The starting design is a nanobody modelled against bacterial 6-carboxy-5,6,7,8-tetrahydropterin synthase. All structures and binding effects described here are computed, and none has been measured.

Target: MYKAKVISYFSAAHFLRNYKGKCEKLHGHNWKVEVVLSKKSLNKTGMVMDFNEIKKILNEVLKDLDHKCLNELDYFKKKNPSSEEIACYIWLNLRKSIKYPSWLEEVRVWETENSCAIFSQKKG

Starting nanobody: QVQLQESGGGLVQAGGSLRLSCAASGRTSSIFLLGWFRQAPGKEREFVATVFWSSGGAVYADFVKGRFTLSRDNAKNMVYLQMNSLKPEDTAVYYCGAIRPNTGSDGEGYADYWGQGTQVTVSS

This is the structural model for those sequences.
Amino acid sequence: MYKAKVISYFSAAHFLRNYKGKCEKLHGHNWKVEVVLSKKSLNKTGMVMDFNEIKKILNEVLKDLDHKCLNELDYFKKKNPSSEEIACYIWLNLRKSIKYPSWLEEVRVWETENSCAIFSQKKG
Amino acid sequence: QVQLQESGGGLVQAGGSLRLSCAASGRTSSIFLLGWFRQAPGKEREFVATVFWSSGGAVYADFVKGRFTLSRDNAKNMVYLQMNSLKPEDTAVYYCGAIRPNTGSDGEGYADYWGQGTQVTVSS
Repeated sequence: MYKAKVISYFSAAHFLRNYKGKCEKLHGHNWKVEVVLSKKSLNKTGMVMDFNEIKKILNEVLKDLDHKCLNELDYFKKKNPSSEEIACYIWLNLRKSIKYPSWLEEVRVWETENSCAIFSQKKG
Repeated sequence: QVQLQESGGGLVQAGGSLRLSCAASGRTSSIFLLGWFRQAPGKEREFVATVFWSSGGAVYADFVKGRFTLSRDNAKNMVYLQMNSLKPEDTAVYYCGAIRPNTGSDGEGYADYWGQGTQVTVSS
């Protein structure tokens, strides 16, 4: 398997509903997002997919989150915008935009430099 | 090392308008969100509106949508709260507050830095 990874960032505010503690008040992060594509064979130029193309698609998805209060997005009206749900949101929207959705292996969302949530393709 | 100074408070009749200003100085590059909070007598301080410092994107509490508008003057390090259609229940001390990234996990209250507050009184 050949794999390609791109990294991008977005900044957003959020709060966690039904949570007692610091996170129940409005706060924000500069989230790091990692996206991995995988293929068994390379294209004509020896790539999984052009990094600039992957990053462009990712950045279009992140525009919906960037500099927003995530709780105000329709997707997060009835779901807490935890890092896990954010990763799932990004994964679902990338699948709509990538020409071959089966190439999308995983989305990682880093809330801090040492804590991340992962959403990935189902593999037994 | 961020200093915040509010101005523009005062007495106004119901239905009237006021414009609050907050000047930020010091290490303003560390600011993630800058905005307004208010505290009425006997109540907890509550979120009103804030901007993402880098982009000017605004987040509003539900109770002020359509009546208050937040804007930023990046060149002057200023944030403004235009308050229209004021009601007696808007009477409070209004505080400018600055939030650094990733601080919601550590801090008490909303902000890392506060101004001195400015009194807004709305008479019937």

Numbering runs sequentially along each chain and follows no antibody scheme. In CDR1, Phe32 lies against target Ser11, Gly28, His29 and Asn30. In CDR2, Phe52 covers target Ala12, Ala13, His67 and Lys68, Ser54 and Ser55 meet His67, and Val59 rests on Cys69. In CDR3, Asn102 hydrogen-bonds to target Gly28 and His29, Ser105 makes a backbone hydrogen bond with Lys22, and Tyr110 leans on Lys25. Framework Phe47 contacts target Leu26, and Lys65 forms a salt bridge with target Glu72.

Each step mutates the baseline, the best design so far, and is compared with it. Mutations always refer to the binder.

## Step 1: Gly104Tyr

Gly104Tyr ranks worse and is dropped. The CDR3 glycine only grazes target Lys22, and the variant has no reliable pose. The loop may need glycine's flexibility or small size.

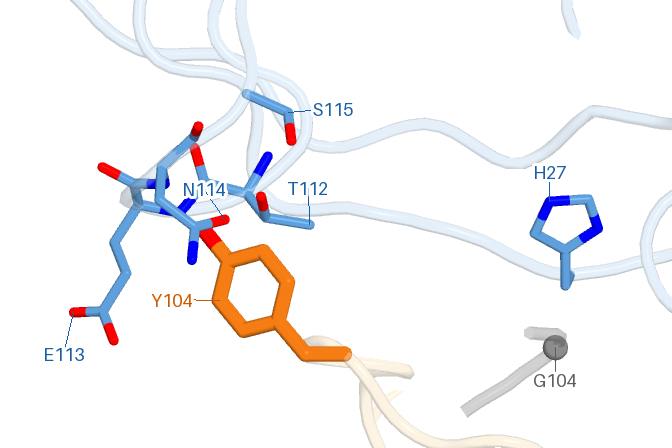
Gly104Tyr, laid onto the baseline pose, near target His27 and Thr112 to Ser115, with the old side chain gray, the new one orange and target residues blue. Dashes in these pictures mark polar contacts in a single prediction; a bond that most other predictions lack is treated as absent in the text.

## Step 2: Gly109Asp

With Gly109Asp, computed binding goes up, giving a new baseline. Both residues merely brush target Lys25, and binder Ser105 loses its bond to target Lys22, so the contacts do not explain the gain. Attraction between the acid and the nearby lysine may contribute.

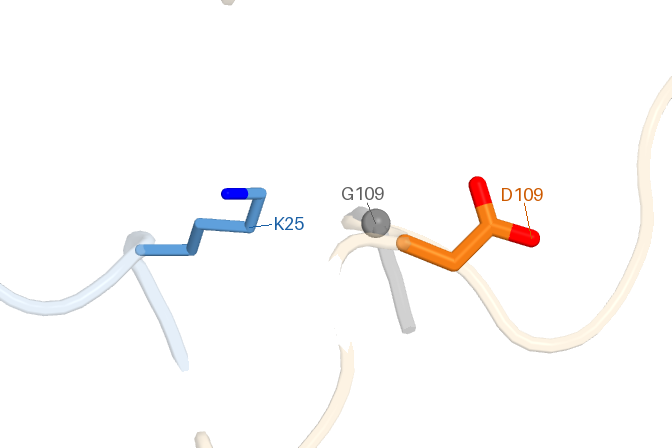
Gly109Asp beside target Lys25.

## Step 3: Gly57Asn

Gly57Asn is expected to help and is kept. The CDR2 glycine has no stable contact, whereas asparagine lies against target His67 and hydrogen-bonds to its backbone. A short amide seems well sized to reach this loop.

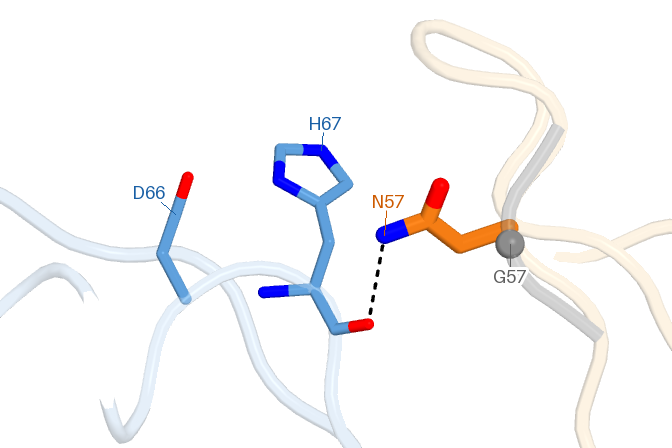
Gly57Asn with target Asp66 and His67.

## Step 4: Val59Gly

Predicted affinity decreases sharply with Val59Gly, so valine stays. Glycine removes the hydrophobic side chain resting on target Cys69, and the binder can no longer be placed with confidence.

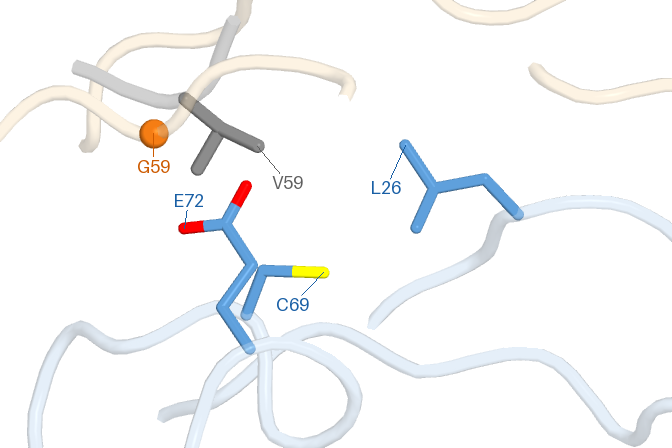
Val59Gly with target Leu26, Cys69 and Glu72.

## Step 5: Asn57His

Asn57His ranks far worse and is discarded. Histidine contacts target Lys68 and gives up the hydrogen bond to His67, perhaps because its ring cannot fit where the amide does. Binder Phe32 also loses target His29 and Asn30, and binder Glu108 loses a backbone bond with target Lys25.

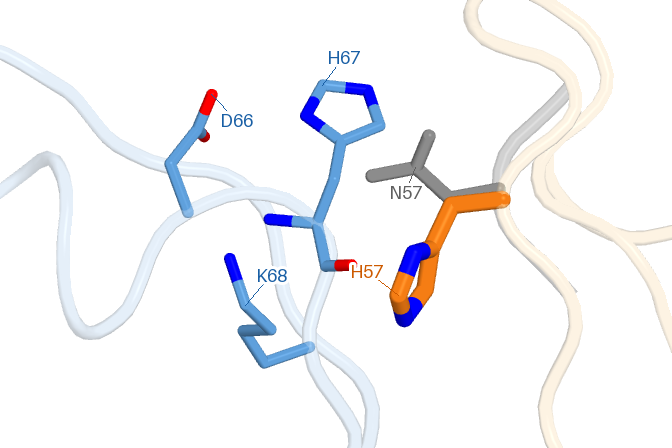
Asn57His with target Asp66, His67 and Lys68.

## Step 6: Phe32Tyr

Phe32Tyr is expected to hurt badly and is not kept. Phenylalanine nestles among target Ser11, Ala12 and Gly28 to Asn30, while tyrosine yields no dependable pose. Its hydroxyl may lack room or a bonding partner.

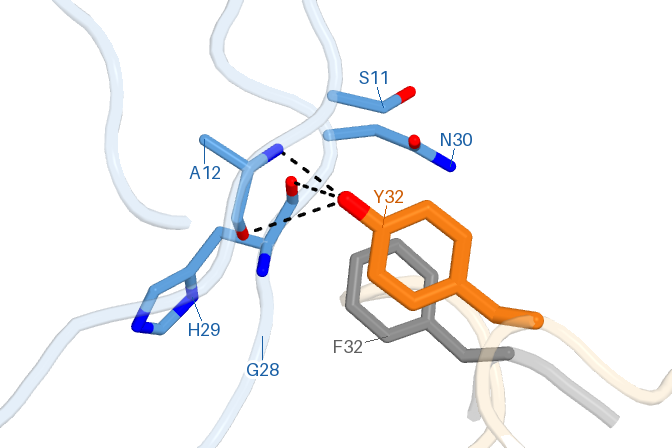
Phe32Tyr with target Ser11, Ala12, Gly28, His29 and Asn30.

## Step 7: Asn57Ser/Asn102Asp/Glu108Asp

Computed binding goes down with Asn57Ser/Asn102Asp/Glu108Asp, and the baseline stands. Ser57 hardly reaches target His67. Asp102 retains the backbone bonds with target Gly28 and His29 and adds packing on His27, but lacks the side-chain bond to His29. Asp108 keeps its backbone bond with target Lys25, and binder Phe32 loses target Asn30. No single mutation can be blamed.

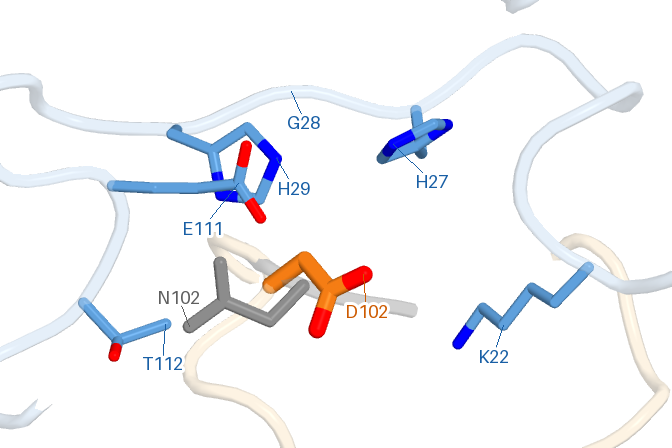
Asn102Asp with target Lys22, His27 to His29, Glu111 and Thr112.

## Step 8: Tyr110Arg

Tyr110Arg ranks much worse, so tyrosine remains. Its ring lies on target Lys25, whereas arginine finds no lasting partner and may be repelled by the lysine. The pose shifts, breaking the bonds from binder Asn102 to target His29 and from binder Glu108 to target Lys25.

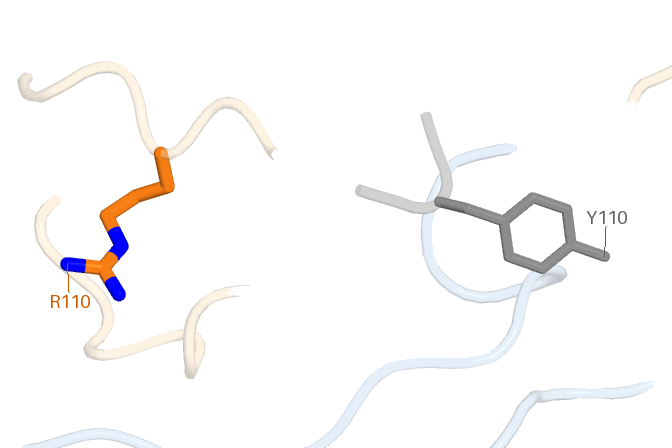
Tyr110Arg, with the old binder laid onto the new pose and no target residue close enough to draw.

## Step 9: Phe52Leu

Under Phe52Leu, predicted affinity decreases steeply, and the mutation is dropped. The ring spans target Ala12, Ala13, His67 and Lys68, while leucine leaves the pose uncertain. Hydrophobicity alone appears insufficient.

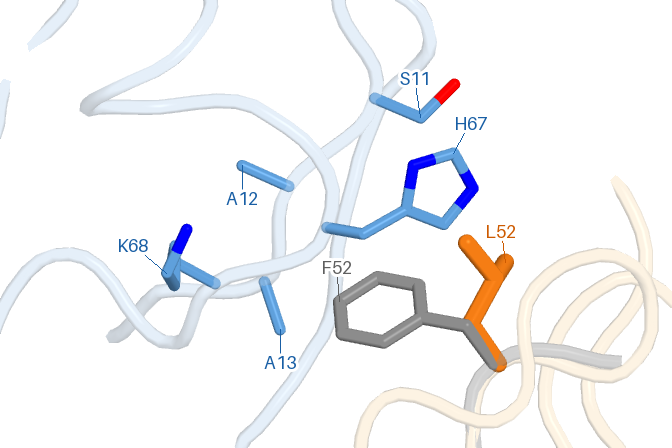
Phe52Leu, laid onto the baseline pose, with target Ser11 to Ala13, His67 and Lys68.

## Step 10: Phe32Leu/Ile99His/Asn102Ser

Phe32Leu/Ile99His/Asn102Ser ranks better, and all three enter the baseline. Leu32 covers less than phenylalanine, keeping only target Gly28 and His29. Where Ile99 skims target Leu26, His99 lies against His27 and hydrogen-bonds to the Gly28 backbone. Ser102 keeps the backbone bonds, and its side chain bonds to target Gly28 in place of His29.

The pose shifts: binder Pro101 settles on target His29 and Asn30, and binder Asp109 forms a salt bridge with target Lys25 as binder Glu108 loses its bond there. This step alone cannot apportion the credit.

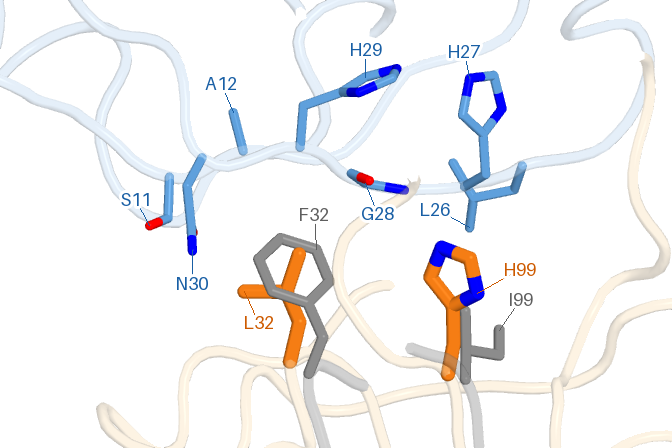
Phe32Leu and Ile99His with target Ser11, Ala12 and Leu26 to Asn30.

## Step 11: Phe52Ile

Computed binding goes far down with Phe52Ile, and phenylalanine stays. Isoleucine holds target His67 and Lys68 but misses Ala12 and Ala13, although binder Leu33 gains contact with target Ala13 and His27. Together with the leucine result, this suggests that bridging strand and loop takes a broad ring.

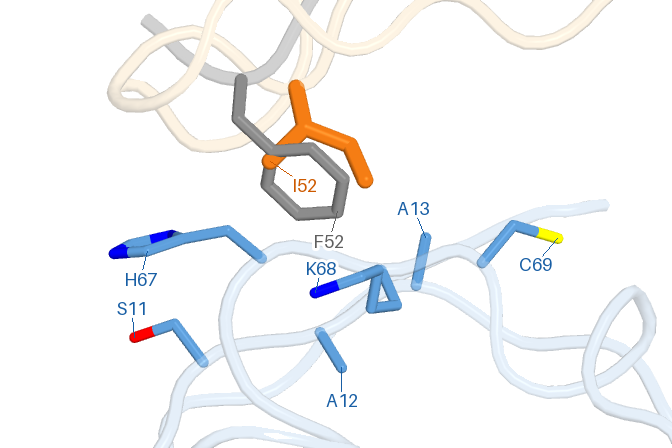
Phe52Ile with target Ser11 to Ala13 and His67 to Cys69.

## Step 12: Ser102Tyr

Ser102Tyr is expected to hurt greatly and is set aside. Tyrosine preserves the backbone bonds and rests on target His27 and His29, but serine's side-chain bond to Gly28 goes. Binder Pro101 loses target His29 and the Asp109 salt bridge breaks, suggesting that the bulk disturbs CDR3.

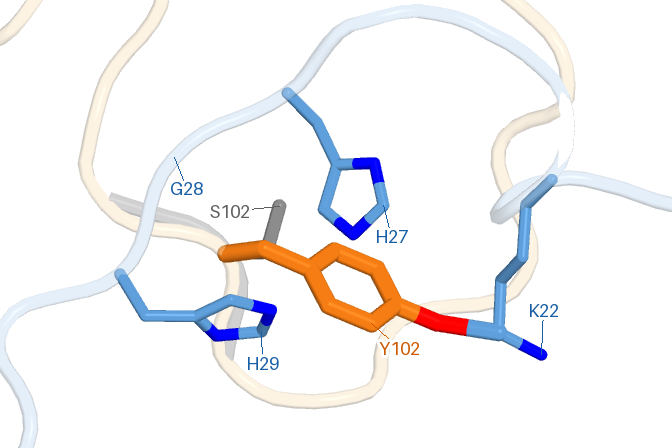
Ser102Tyr with target Lys22 and His27 to His29.

## Step 13: Ser102Ala

Predicted affinity increases with Ser102Ala, which joins the baseline. Alanine also gives up the side-chain bond to target Gly28, but keeps the backbone bonds and tucks against His29. The hydroxyl appears dispensable, and a methyl group costs less to pull out of water.

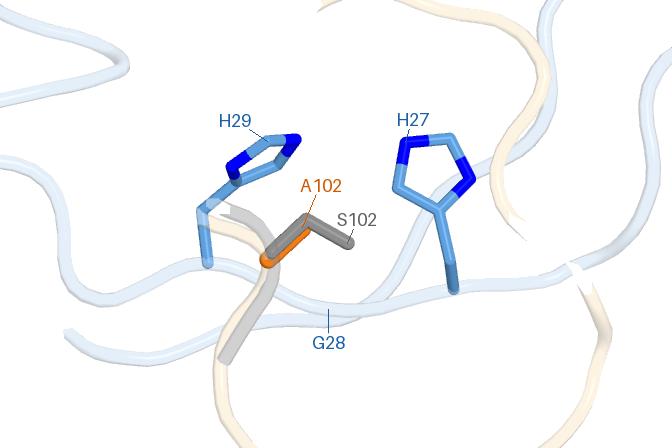
Ser102Ala with target His27, Gly28 and His29.

## Step 14: Val59Gln

Val59Gln ranks far below the baseline and is dropped. Glutamine still touches target Cys69, but the pose moves and binder Leu32 loses target His29. Taken with the glycine result, this points to a compact hydrophobic side chain here.

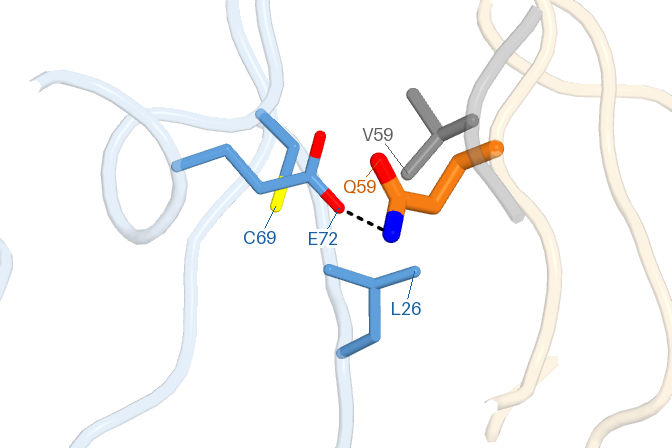
Val59Gln with target Leu26, Cys69 and Glu72.

## Step 15: Asp109Phe

With Asp109Phe, computed binding goes down sharply, so aspartate stays. The ring lies against target Lys22 and Lys25, which seems a poor exchange for the salt bridge. Binder Leu32 also loses target His29, and binder Glu108 loses target His27.

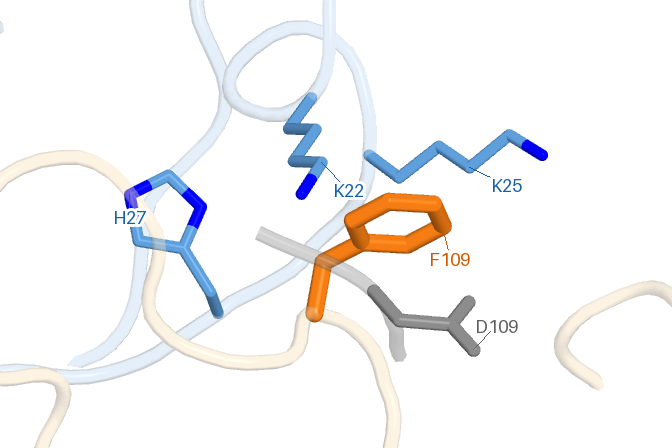
Asp109Phe with target Lys22, Lys25 and His27.

## Step 16: His99Ile

The reversion His99Ile ranks worse, and histidine is retained. Isoleucine again just skims target Leu26, abandoning His27 and Gly28. Binder residues 108 to 110 gain backbone bonds with target Lys22 or Lys25, but the Asp109 salt bridge goes, as do the Leu32 and Glu108 contacts with target His29 and His27. This isolates His99 as a contributor, probably because it both packs and hydrogen-bonds.

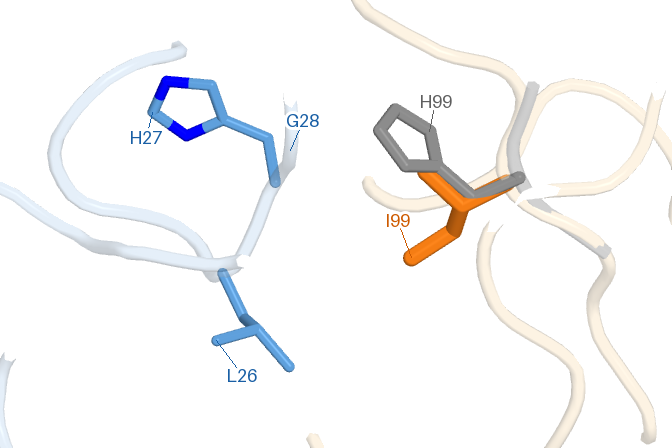
His99Ile with target Leu26, His27 and Gly28.

## Step 17: Thr50Lys/Ala102Tyr/Tyr110Arg

Predicted affinity decreases greatly with Thr50Lys/Ala102Tyr/Tyr110Arg, and none is kept. The binder takes a different pose. Lys50, replacing a CDR2 threonine that grazes target Leu26, meets target Lys96 to Ile98. Tyr102 moves to target Tyr75, Leu92 and Asn93, and Arg110 has no steady partner. Tyr102 and Arg110 each fare poorly alone, so Lys50 cannot be judged.

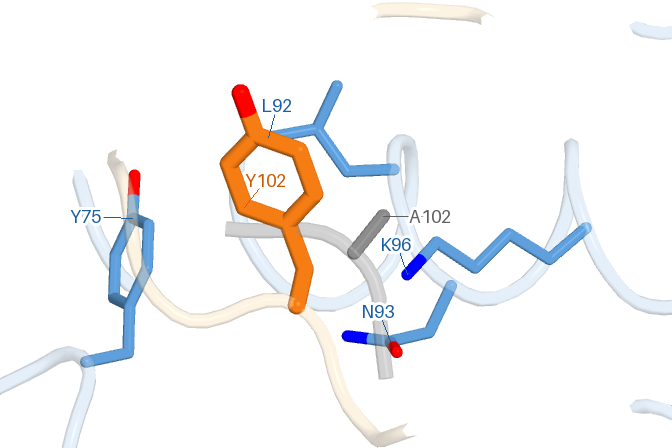
Ala102Tyr, with the old binder laid onto the new pose, near target Tyr75, Leu92, Asn93 and Lys96.

## Step 18: Arg100Phe

Arg100Phe is expected to hurt severely and is discarded. Arginine scarcely meets target Gly28, and phenylalanine makes no stable contact. Yet the pose shifts, and although binder Tyr110 gains target His27, binder Ala102 loses target Gly28 and His29. Arginine may help shape CDR3.

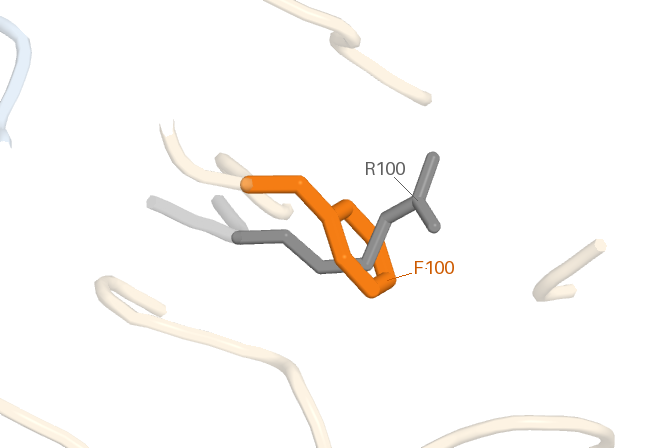
Arg100Phe, with no target residue close enough to draw.

## What the predictions favor

The best design is the baseline from step 13, carrying Phe32Leu/Gly57Asn/Ile99His/Asn102Ala/Gly109Asp. It ranks far better than the start, and its predicted interface is confident.

Final nanobody: QVQLQESGGGLVQAGGSLRLSCAASGRTSSILLLGWFRQAPGKEREFVATVFWSSGNAVYADFVKGRFTLSRDNAKNMVYLQMNSLKPEDTAVYYCGAHRPATGSDGEDYADYWGQGTQVTVSS

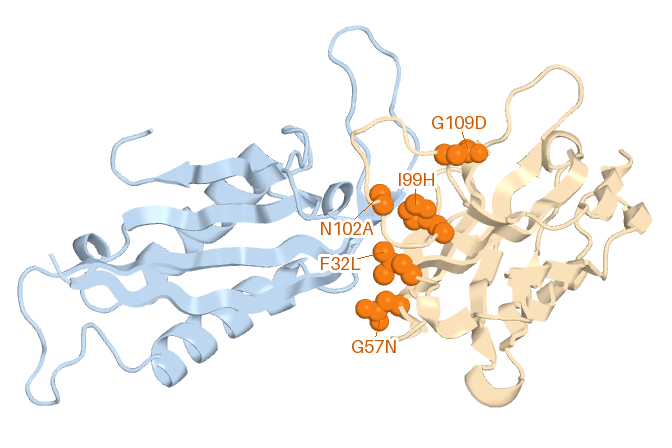
The final complex, with the target pale blue, the binder pale orange and side chains that differ from the start as orange spheres.

Around the target's His67 to Cys69 loop, the predictions favor an aromatic ring at binder position 52 that also reaches target Ala12 and Ala13, a short amide at 57 and a compact hydrophobe at 59.

Along the target's His27 to Asn30 strand, they favor histidine at binder position 99 and a small residue at 102, ideally alanine, whose backbone pairs with the strand. Phenylalanine or leucine is accommodated at binder position 32. At target Lys25, they favor an acid at binder position 109 and tyrosine at 110.

The predictions argue against aliphatic replacements at binder position 52, histidine at 57, glycine or glutamine at 59, tyrosine at 32 and arginine at 110. They also disfavor large aromatics at binder positions 100, 102, 104 and 109, even where the existing residue makes little contact.